# Nanobody variants against a DUF1508 domain-containing protein

A tyrosine, able both to pack with its ring and to hydrogen-bond through its hydroxyl, sits on a strand of the target, a DUF1508 domain-containing protein from Hyphomicrobiales.

Target sequence: MKKYPDDPGPEPRYRWRETWPNEGHEDYRAWDGDRSFGRIMLEVTGTMRTKWRWSISHIDGVKQTILPHNGWADYPRVAAAKVEDTYEQIAALNGLPINQPPRKP

Starting nanobody sequence: EVQLVESGGGVVQPGGSLRLSCAASGFTISSYFMYWYRQAAGIERELIAFISYNGGANYVDSVKGRFTISRDNSENTMYLQMNSLRAEDTGLYYCARLPQPRDGDTSRDALNYHWGQGTLVTVSS

A model of the two together, with the target as the first chain:
Amino acid sequence: MKKYPDDPGPEPRYRWRETWPNEGHEDYRAWDGDRSFGRIMLEVTGTMRTKWRWSISHIDGVKQTILPHNGWADYPRVAAAKVEDTYEQIAALNGLPINQPPRKP
Amino acid sequence: EVQLVESGGGVVQPGGSLRLSCAASGFTISSYFMYWYRQAAGIERELIAFISYNGGANYVDSVKGRFTISRDNSENTMYLQMNSLRAEDTGLYYCARLPQPRDGDTSRDALNYHWGQGTLVTVSS
């Protein structure tokens, strides 16, 4: 029986990779095939320290967008979900194909 | 295999002190951010402190000045020294580490913490 609690937030649908591999930063980018579409990072200074900042990256072919493009969350999976949800809405609005197969729920 | 084991919880009076330990195995703690979370009854776990790979410590305002996070790299153990404890500090205390893709973790699971089992701290008169 699993004795550890589940993480808050949904399992990521897209591939997340370290922004700065081997540098020990809590900083990750989201990828849909070869398209990077967003980022999360742990704030270590300022008034938002201890929060995860999420943001949408530049996406080629976007004519119309969905705001906001950044915010904060208490957990990395929750921050990642904001990035992924926003990306999918932007892609749908602009008729951009999703490059990676959807993950099974 | 990554494992985290918390210890040192117990019952103390308000104003008292406790030192929690987080013994790590399967990885070198100095290569990672290490976190302390706590969970009071009926509330989601909240981050209270973390220590960066270079030793930099961060705290939420409610514990700053009373709690000190540290680690002993030779024992691969992180600590939380808790002073001036208050009733609102009562809860289950967890240590945690995020997985890294280079640890053999898949990208699907890269954002899931490794958690310890928790150690209970009760502050009551």

All structures and binding effects here come from computation, not measurement. Numbering is sequential along each chain, with no antibody scheme. Every change is in the binder, and each mutant is made from the best design so far.

## Y53K+R108S

Q: Binder Tyr53 in CDR2 rests on target Gly24, and binder Arg108 in CDR3 forms a salt bridge with target Glu11. Should I expect Y53K+R108S to boost binding?

A: Yes, a boost is predicted, and both changes are kept. The lysine still meets Gly24, while the serine has no lasting target contact. The salt bridge seems dispensable, but neither change can be credited alone.

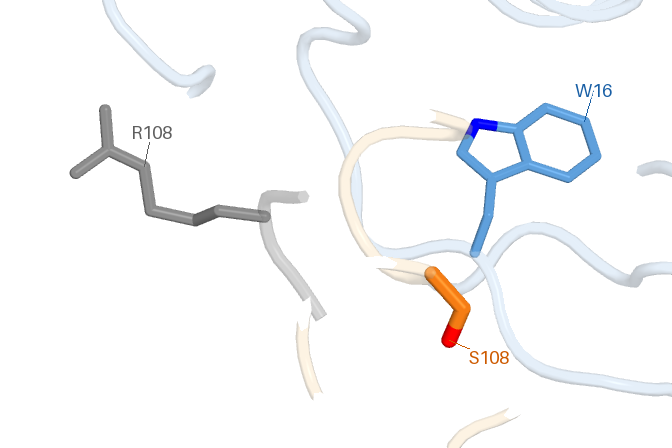
R108S near target Trp16, with the old binder laid onto the new pose, the old side chain gray, the new one orange and the target blue. Throughout, dashed lines are the polar contacts of just the one model drawn; the text goes by what most predictions agree on, which may be fewer bonds.

## F33L+Y59D

Q: Binder Phe33 in CDR1 covers target Gly24, His25, Glu26 and Leu42, while binder Tyr59 in CDR2 grazes target Arg49 and Thr50. Could F33L+Y59D raise predicted affinity?

A: No, predicted binding falls sharply, and no reliable pose emerges. Either change could be responsible.

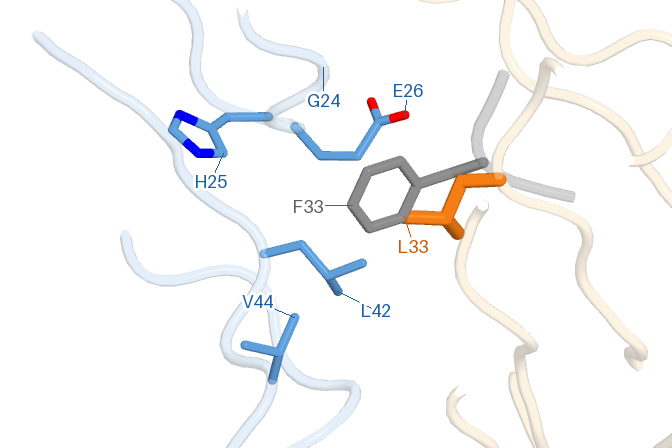
F33L with target Gly24, His25, Glu26, Leu42 and Val44.

## F33L

Q: How does F33L alone, replacing that same ring, stack up against the best design so far?

A: Behind it in predicted binding. Leucine reaches only target Glu26, and binder Arg102 loses its salt bridge to target Glu18. A broad ring probably spans this patch better. The milder decline suggests that Y59D added harm in the pair.

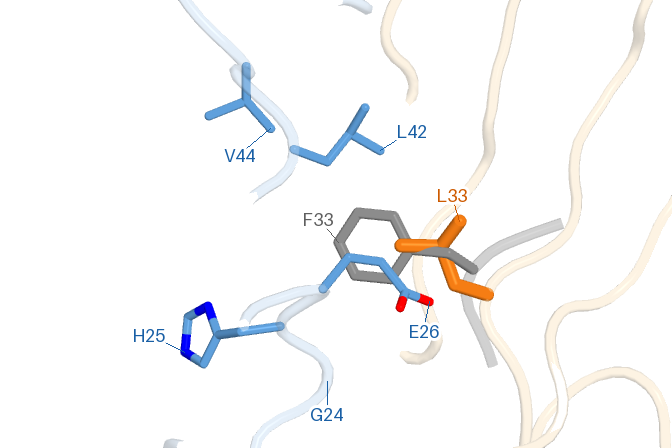
F33L beside target Gly24, His25, Glu26, Leu42 and Val44.

## F50S

Q: Binder Phe50 in CDR2 lies against target Leu42, Val44 and Thr50. Should I expect F50S to boost binding?

A: No, expect a decline. The mutant cannot be placed with confidence, but serine is probably too small and polar to cover this largely nonpolar surface.

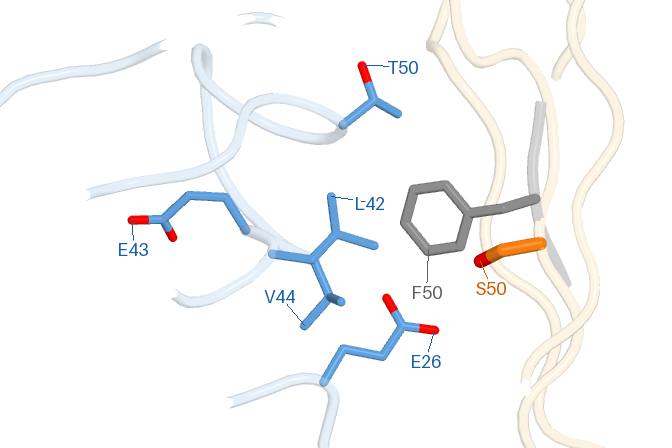
F50S with target Leu42, Val44 and Thr50.

## R102S

Q: Binder Arg102 in CDR3 pairs with target Glu18 and touches target Pro21. Could R102S strengthen modelled binding?

A: No, it is predicted to weaken it. Serine makes no stable target contact. Binder Pro101 now meets target Tyr28, apparently too little to replace the charge pair.

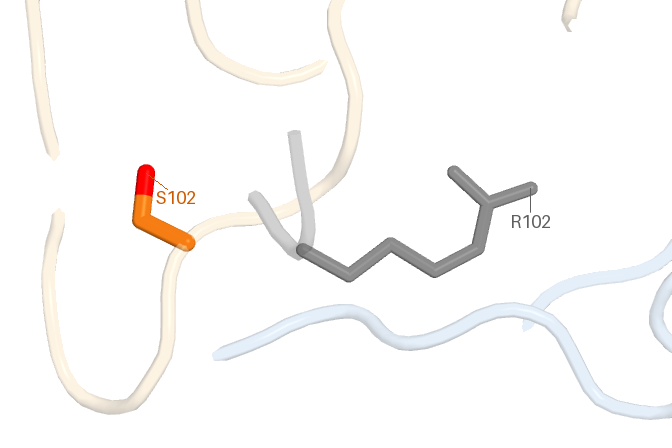
R102S, with the old binder laid onto the new pose and no target residue close enough to draw.

## Y35F

Q: Binder Tyr35 in CDR1 hydrogen-bonds to target Glu26 and presses against both it and target Leu42. How does Y35F compare with the best design so far?

A: It is predicted to trail. The ring keeps Leu42 but loses Glu26, suggesting that the hydroxyl matters. Elsewhere, binder Pro101 gains contact with target Tyr28, and binder Arg102 loses its salt bridge.

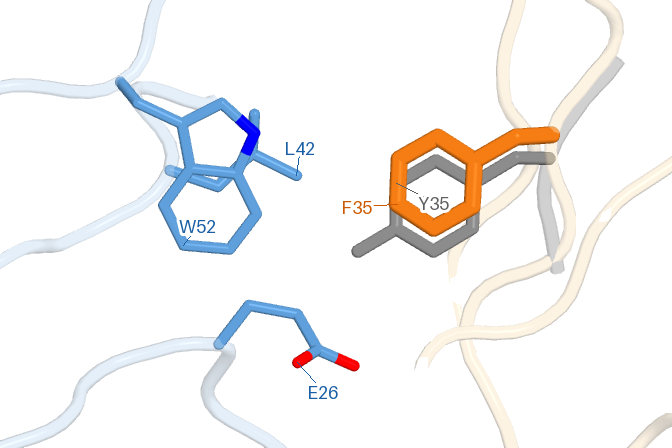
Y35F with target Glu26, Leu42 and Trp52.

## Y35E

Q: Should I expect a boost from Y35E, which replaces the same tyrosine beside target Glu26 and Leu42?

A: No, expect a steep decline. There is no dependable pose, but glutamate removes the ring and would plausibly repel Glu26.

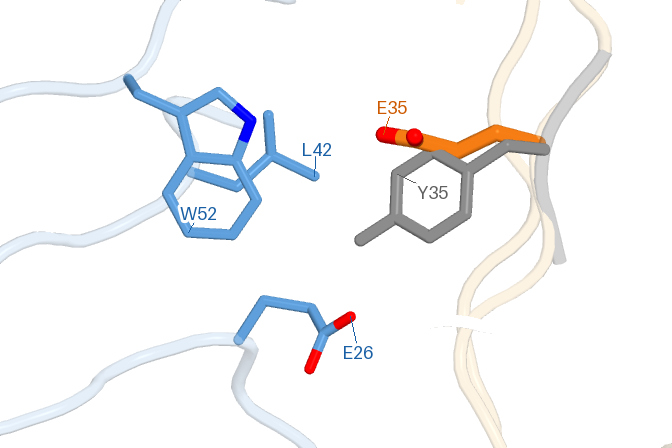
Y35E laid onto the earlier design's pose, with target Glu26, Leu42 and Trp52.

## N58H

Q: Binder Asn58 in CDR2 only brushes target Val44 and Arg49. Could N58H improve predicted affinity?

A: No, computed binding drops. Histidine settles against Val44, so the contacts do not explain the loss.

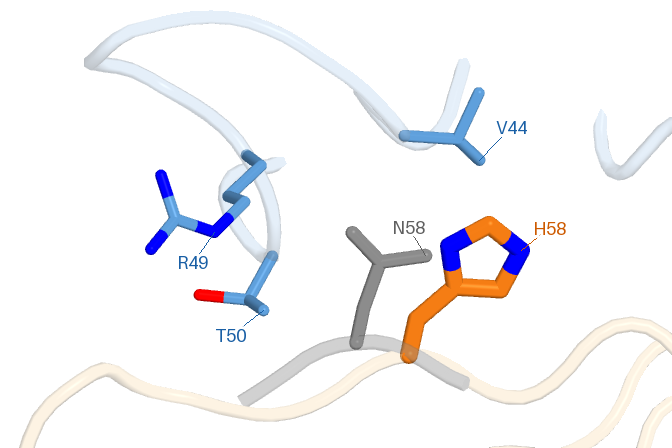
N58H with target Val44, Arg49 and Thr50.

## P99A

Q: Binder Pro99 in CDR3 makes only glancing contact with target Tyr28. How does P99A stack up against the best design so far?

A: Ahead of it in predicted binding, so it carries forward. Alanine has no persistent target contact, and binder Tyr113 stops packing against target Asp7. The contacts offer no explanation, though removing proline's backbone constraint may let the loop settle better.

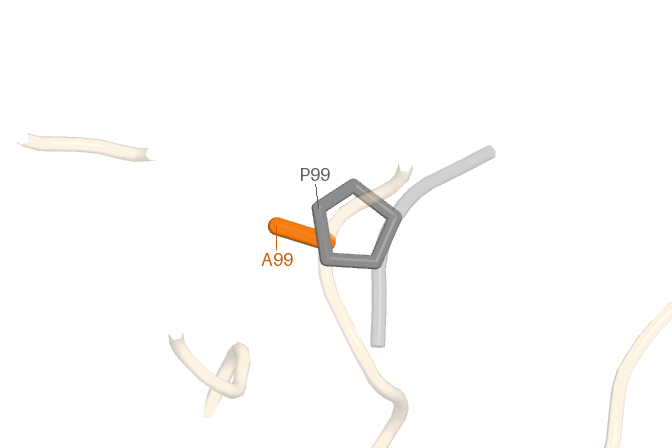
P99A, with no target residue close enough to draw.

## Y113W

Q: Binder Tyr113 in CDR3 leans on target Pro76 and hydrogen-bonds through its backbone to target Asp7. Should I expect Y113W to boost binding?

A: Yes, expect a boost, and this change is kept. Tryptophan preserves both contacts and also lies against Asp7, which binder Trp115 ceases to do. Binder Asp109 gains contact with target Arg15 and a backbone hydrogen bond with target Trp16, while the backbone of binder Leu111 bonds to target Arg77. The larger ring may seat the whole loop more snugly.

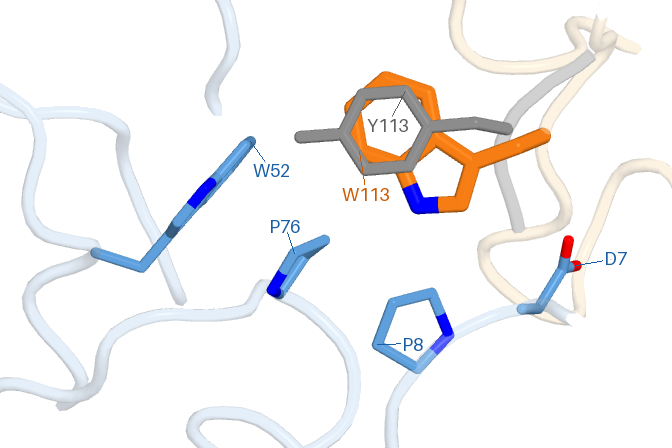
Y113W with target Asp7, Pro8, Trp52 and Pro76.

## L98F+L111Y

Q: In CDR3, binder Leu98 touches target Tyr28 and Trp52, and binder Leu111 nestles among target Trp16, Tyr28, Ile40 and Arg77. Could L98F+L111Y tighten modelled binding?

A: No, it is predicted to be far weaker, with no trustworthy pose. The rings may crowd spaces that suit leucine, though their effects cannot be separated here.

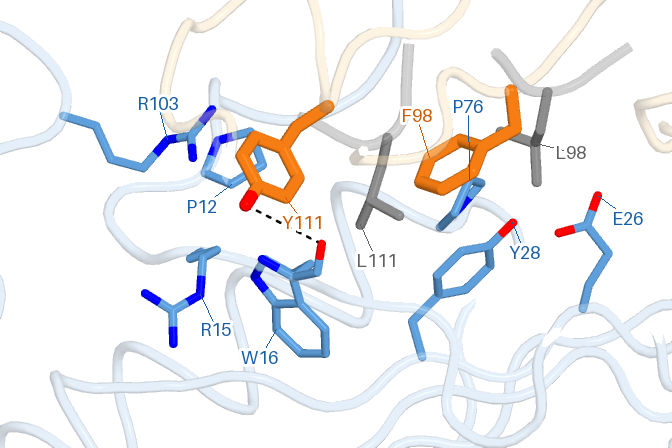
L98F+L111Y with target Trp16, Tyr28, Pro76 and nearby residues.

## L111V

Q: Besides filling that pocket, binder Leu111 bonds through its backbone to target Arg77. How does L111V fare against the best design so far?

A: It falls behind in predicted binding. Valine touches target Pro12, Trp16, Pro76 and Arg77, but misses Tyr28 and Ile40. Binder residues 109 to 111 lose their backbone hydrogen bonds to the target, although binder Ala110 and Asn112 gain other contacts. Valine is probably too short for the pocket.

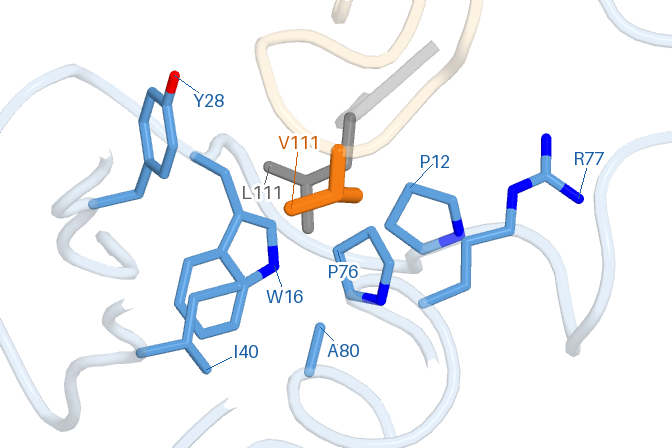
L111V with target Trp16, Tyr28, Ile40 and Arg77.

## W113N

Q: Binder Trp113 lies across target Asp7 and Pro76, with its backbone bonded to Asp7. Should I expect W113N to boost binding?

A: No, expect a large decline. The binder adopts a different pose, with asparagine hydrogen-bonding to target Asp6 and touching target Pro8. Tryptophan leads tyrosine and asparagine lags far behind, suggesting that a large aromatic surface anchors this end of CDR3.

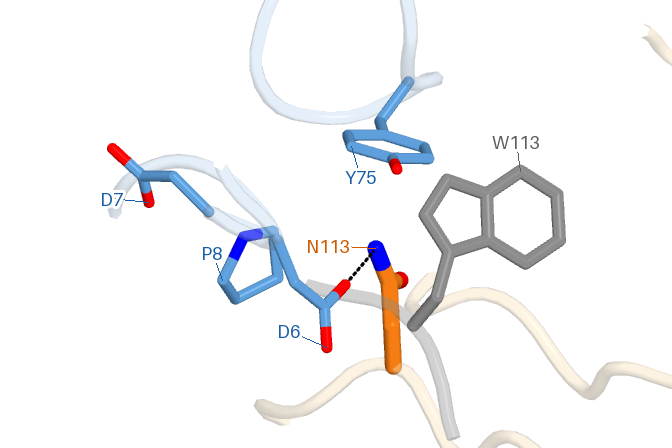
W113N with target Asp6, Asp7, Pro8 and Tyr75, the old binder laid onto the new pose.

## F33N+N112D

Q: Binder Phe33 spans target Gly24, His25, Glu26 and Leu42, and binder Asn112 in CDR3 touches target Tyr4. Could F33N+N112D raise predicted affinity?

A: No, computed binding is much weaker. Binder Asn33 contacts only Glu26, forming a hydrogen bond, and binder Asp112 makes a salt bridge with target Arg77. Among other shifts, binder Leu111 loses target Ile40. Losing the ring may outweigh the new polar bonds, consistent with F33L, but neither change is tested alone.

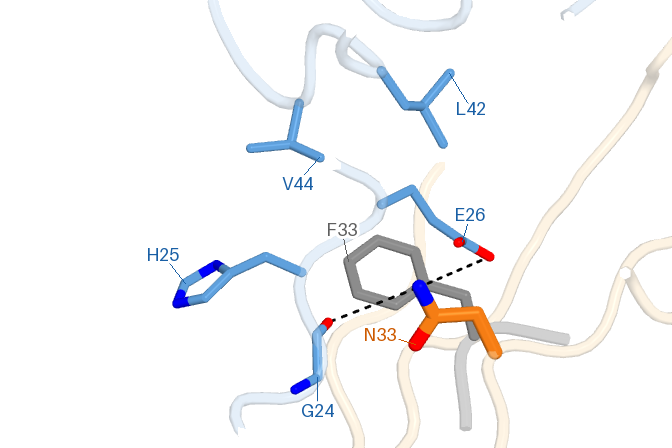
F33N with target Gly24, His25, Glu26, Leu42 and Val44.

## L98Y

Q: Binder Leu98 sits against target Tyr28 and Trp52. How does L98Y stack up against the best design so far?

A: Far behind it in predicted binding. Tyrosine keeps Tyr28 but trades Trp52 for target Pro76. Binder Gln100 loses its hydrogen bond to target Tyr28, and binder Asp109 leaves target Arg15. A ring seems too bulky here, which also fits L98F+L111Y.

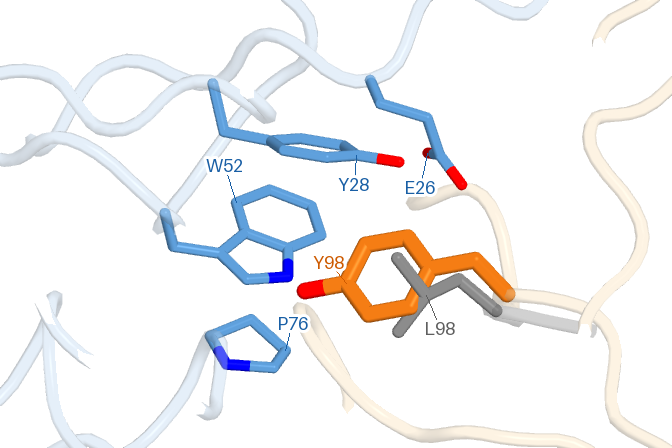
L98Y with target Glu26, Tyr28, Trp52 and Pro76.

## A110E

Q: Binder Ala110 in CDR3 hydrogen-bonds through its backbone to target Arg77. Should I expect A110E to boost binding?

A: No, expect a decline. Glutamate keeps that bond, touches target Pro12 and forms salt bridges with target Arg103 and Lys104, while binder Glu44 loses target Pro8. The contacts do not readily explain the result, though exposed salt bridges often add little.

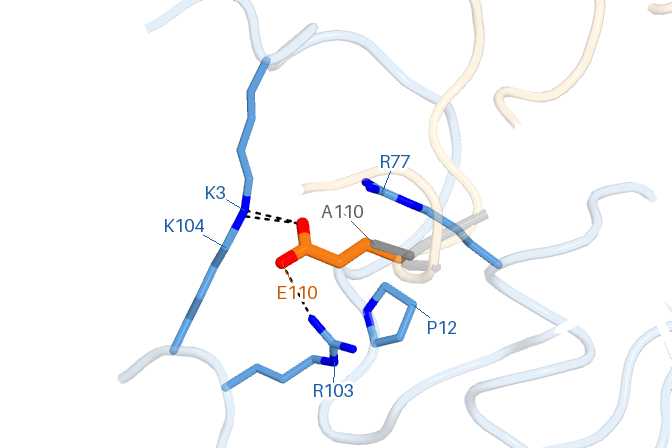
A110E with target Pro12, Arg77, Arg103 and Lys104.

## What this target wants from a binder

The best design overall carries Y53K+R108S+P99A+Y113W and is predicted to bind far better than the start.

Final sequence: EVQLVESGGGVVQPGGSLRLSCAASGFTISSYFMYWYRQAAGIERELIAFISKNGGANYVDSVKGRFTISRDNSENTMYLQMNSLRAEDTGLYYCARLAQPRDGDTSSDALNWHWGQGTLVTVSS

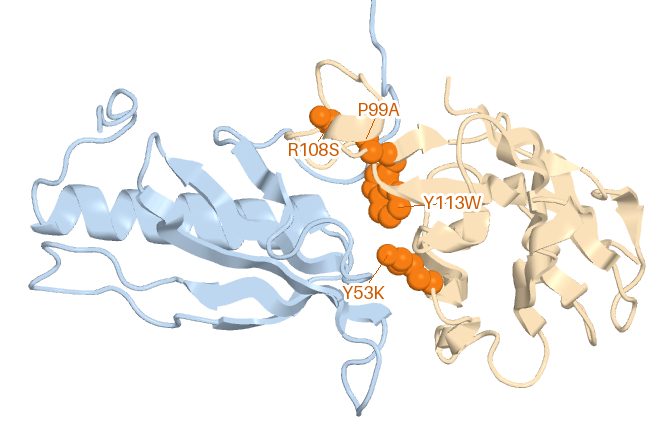
The whole final complex, with the target pale blue, the binder pale orange and side chains that differ from the start as orange spheres.

The predictions favor aromatic side chains at binder positions 33, 35 and 50, around target Leu42. Phenylalanine suits 33 and 50, while tyrosine at 35 offers a hydroxyl to target Glu26.

In CDR3, they favor leucines at 98 and 111 against target Tyr28, arginine at 102 for target Glu18, and tryptophan at 113 over target Asp7 and Pro76. Alanine is preferred to proline at 99.

They argue against removing the interface rings, placing an acid at binder position 35, putting a ring at 98 or shortening 111. Histidine at 58 and glutamate at 110 also lower predicted binding despite adding contacts, so a side chain's fit appears to matter more than extra contacts or charge pairs.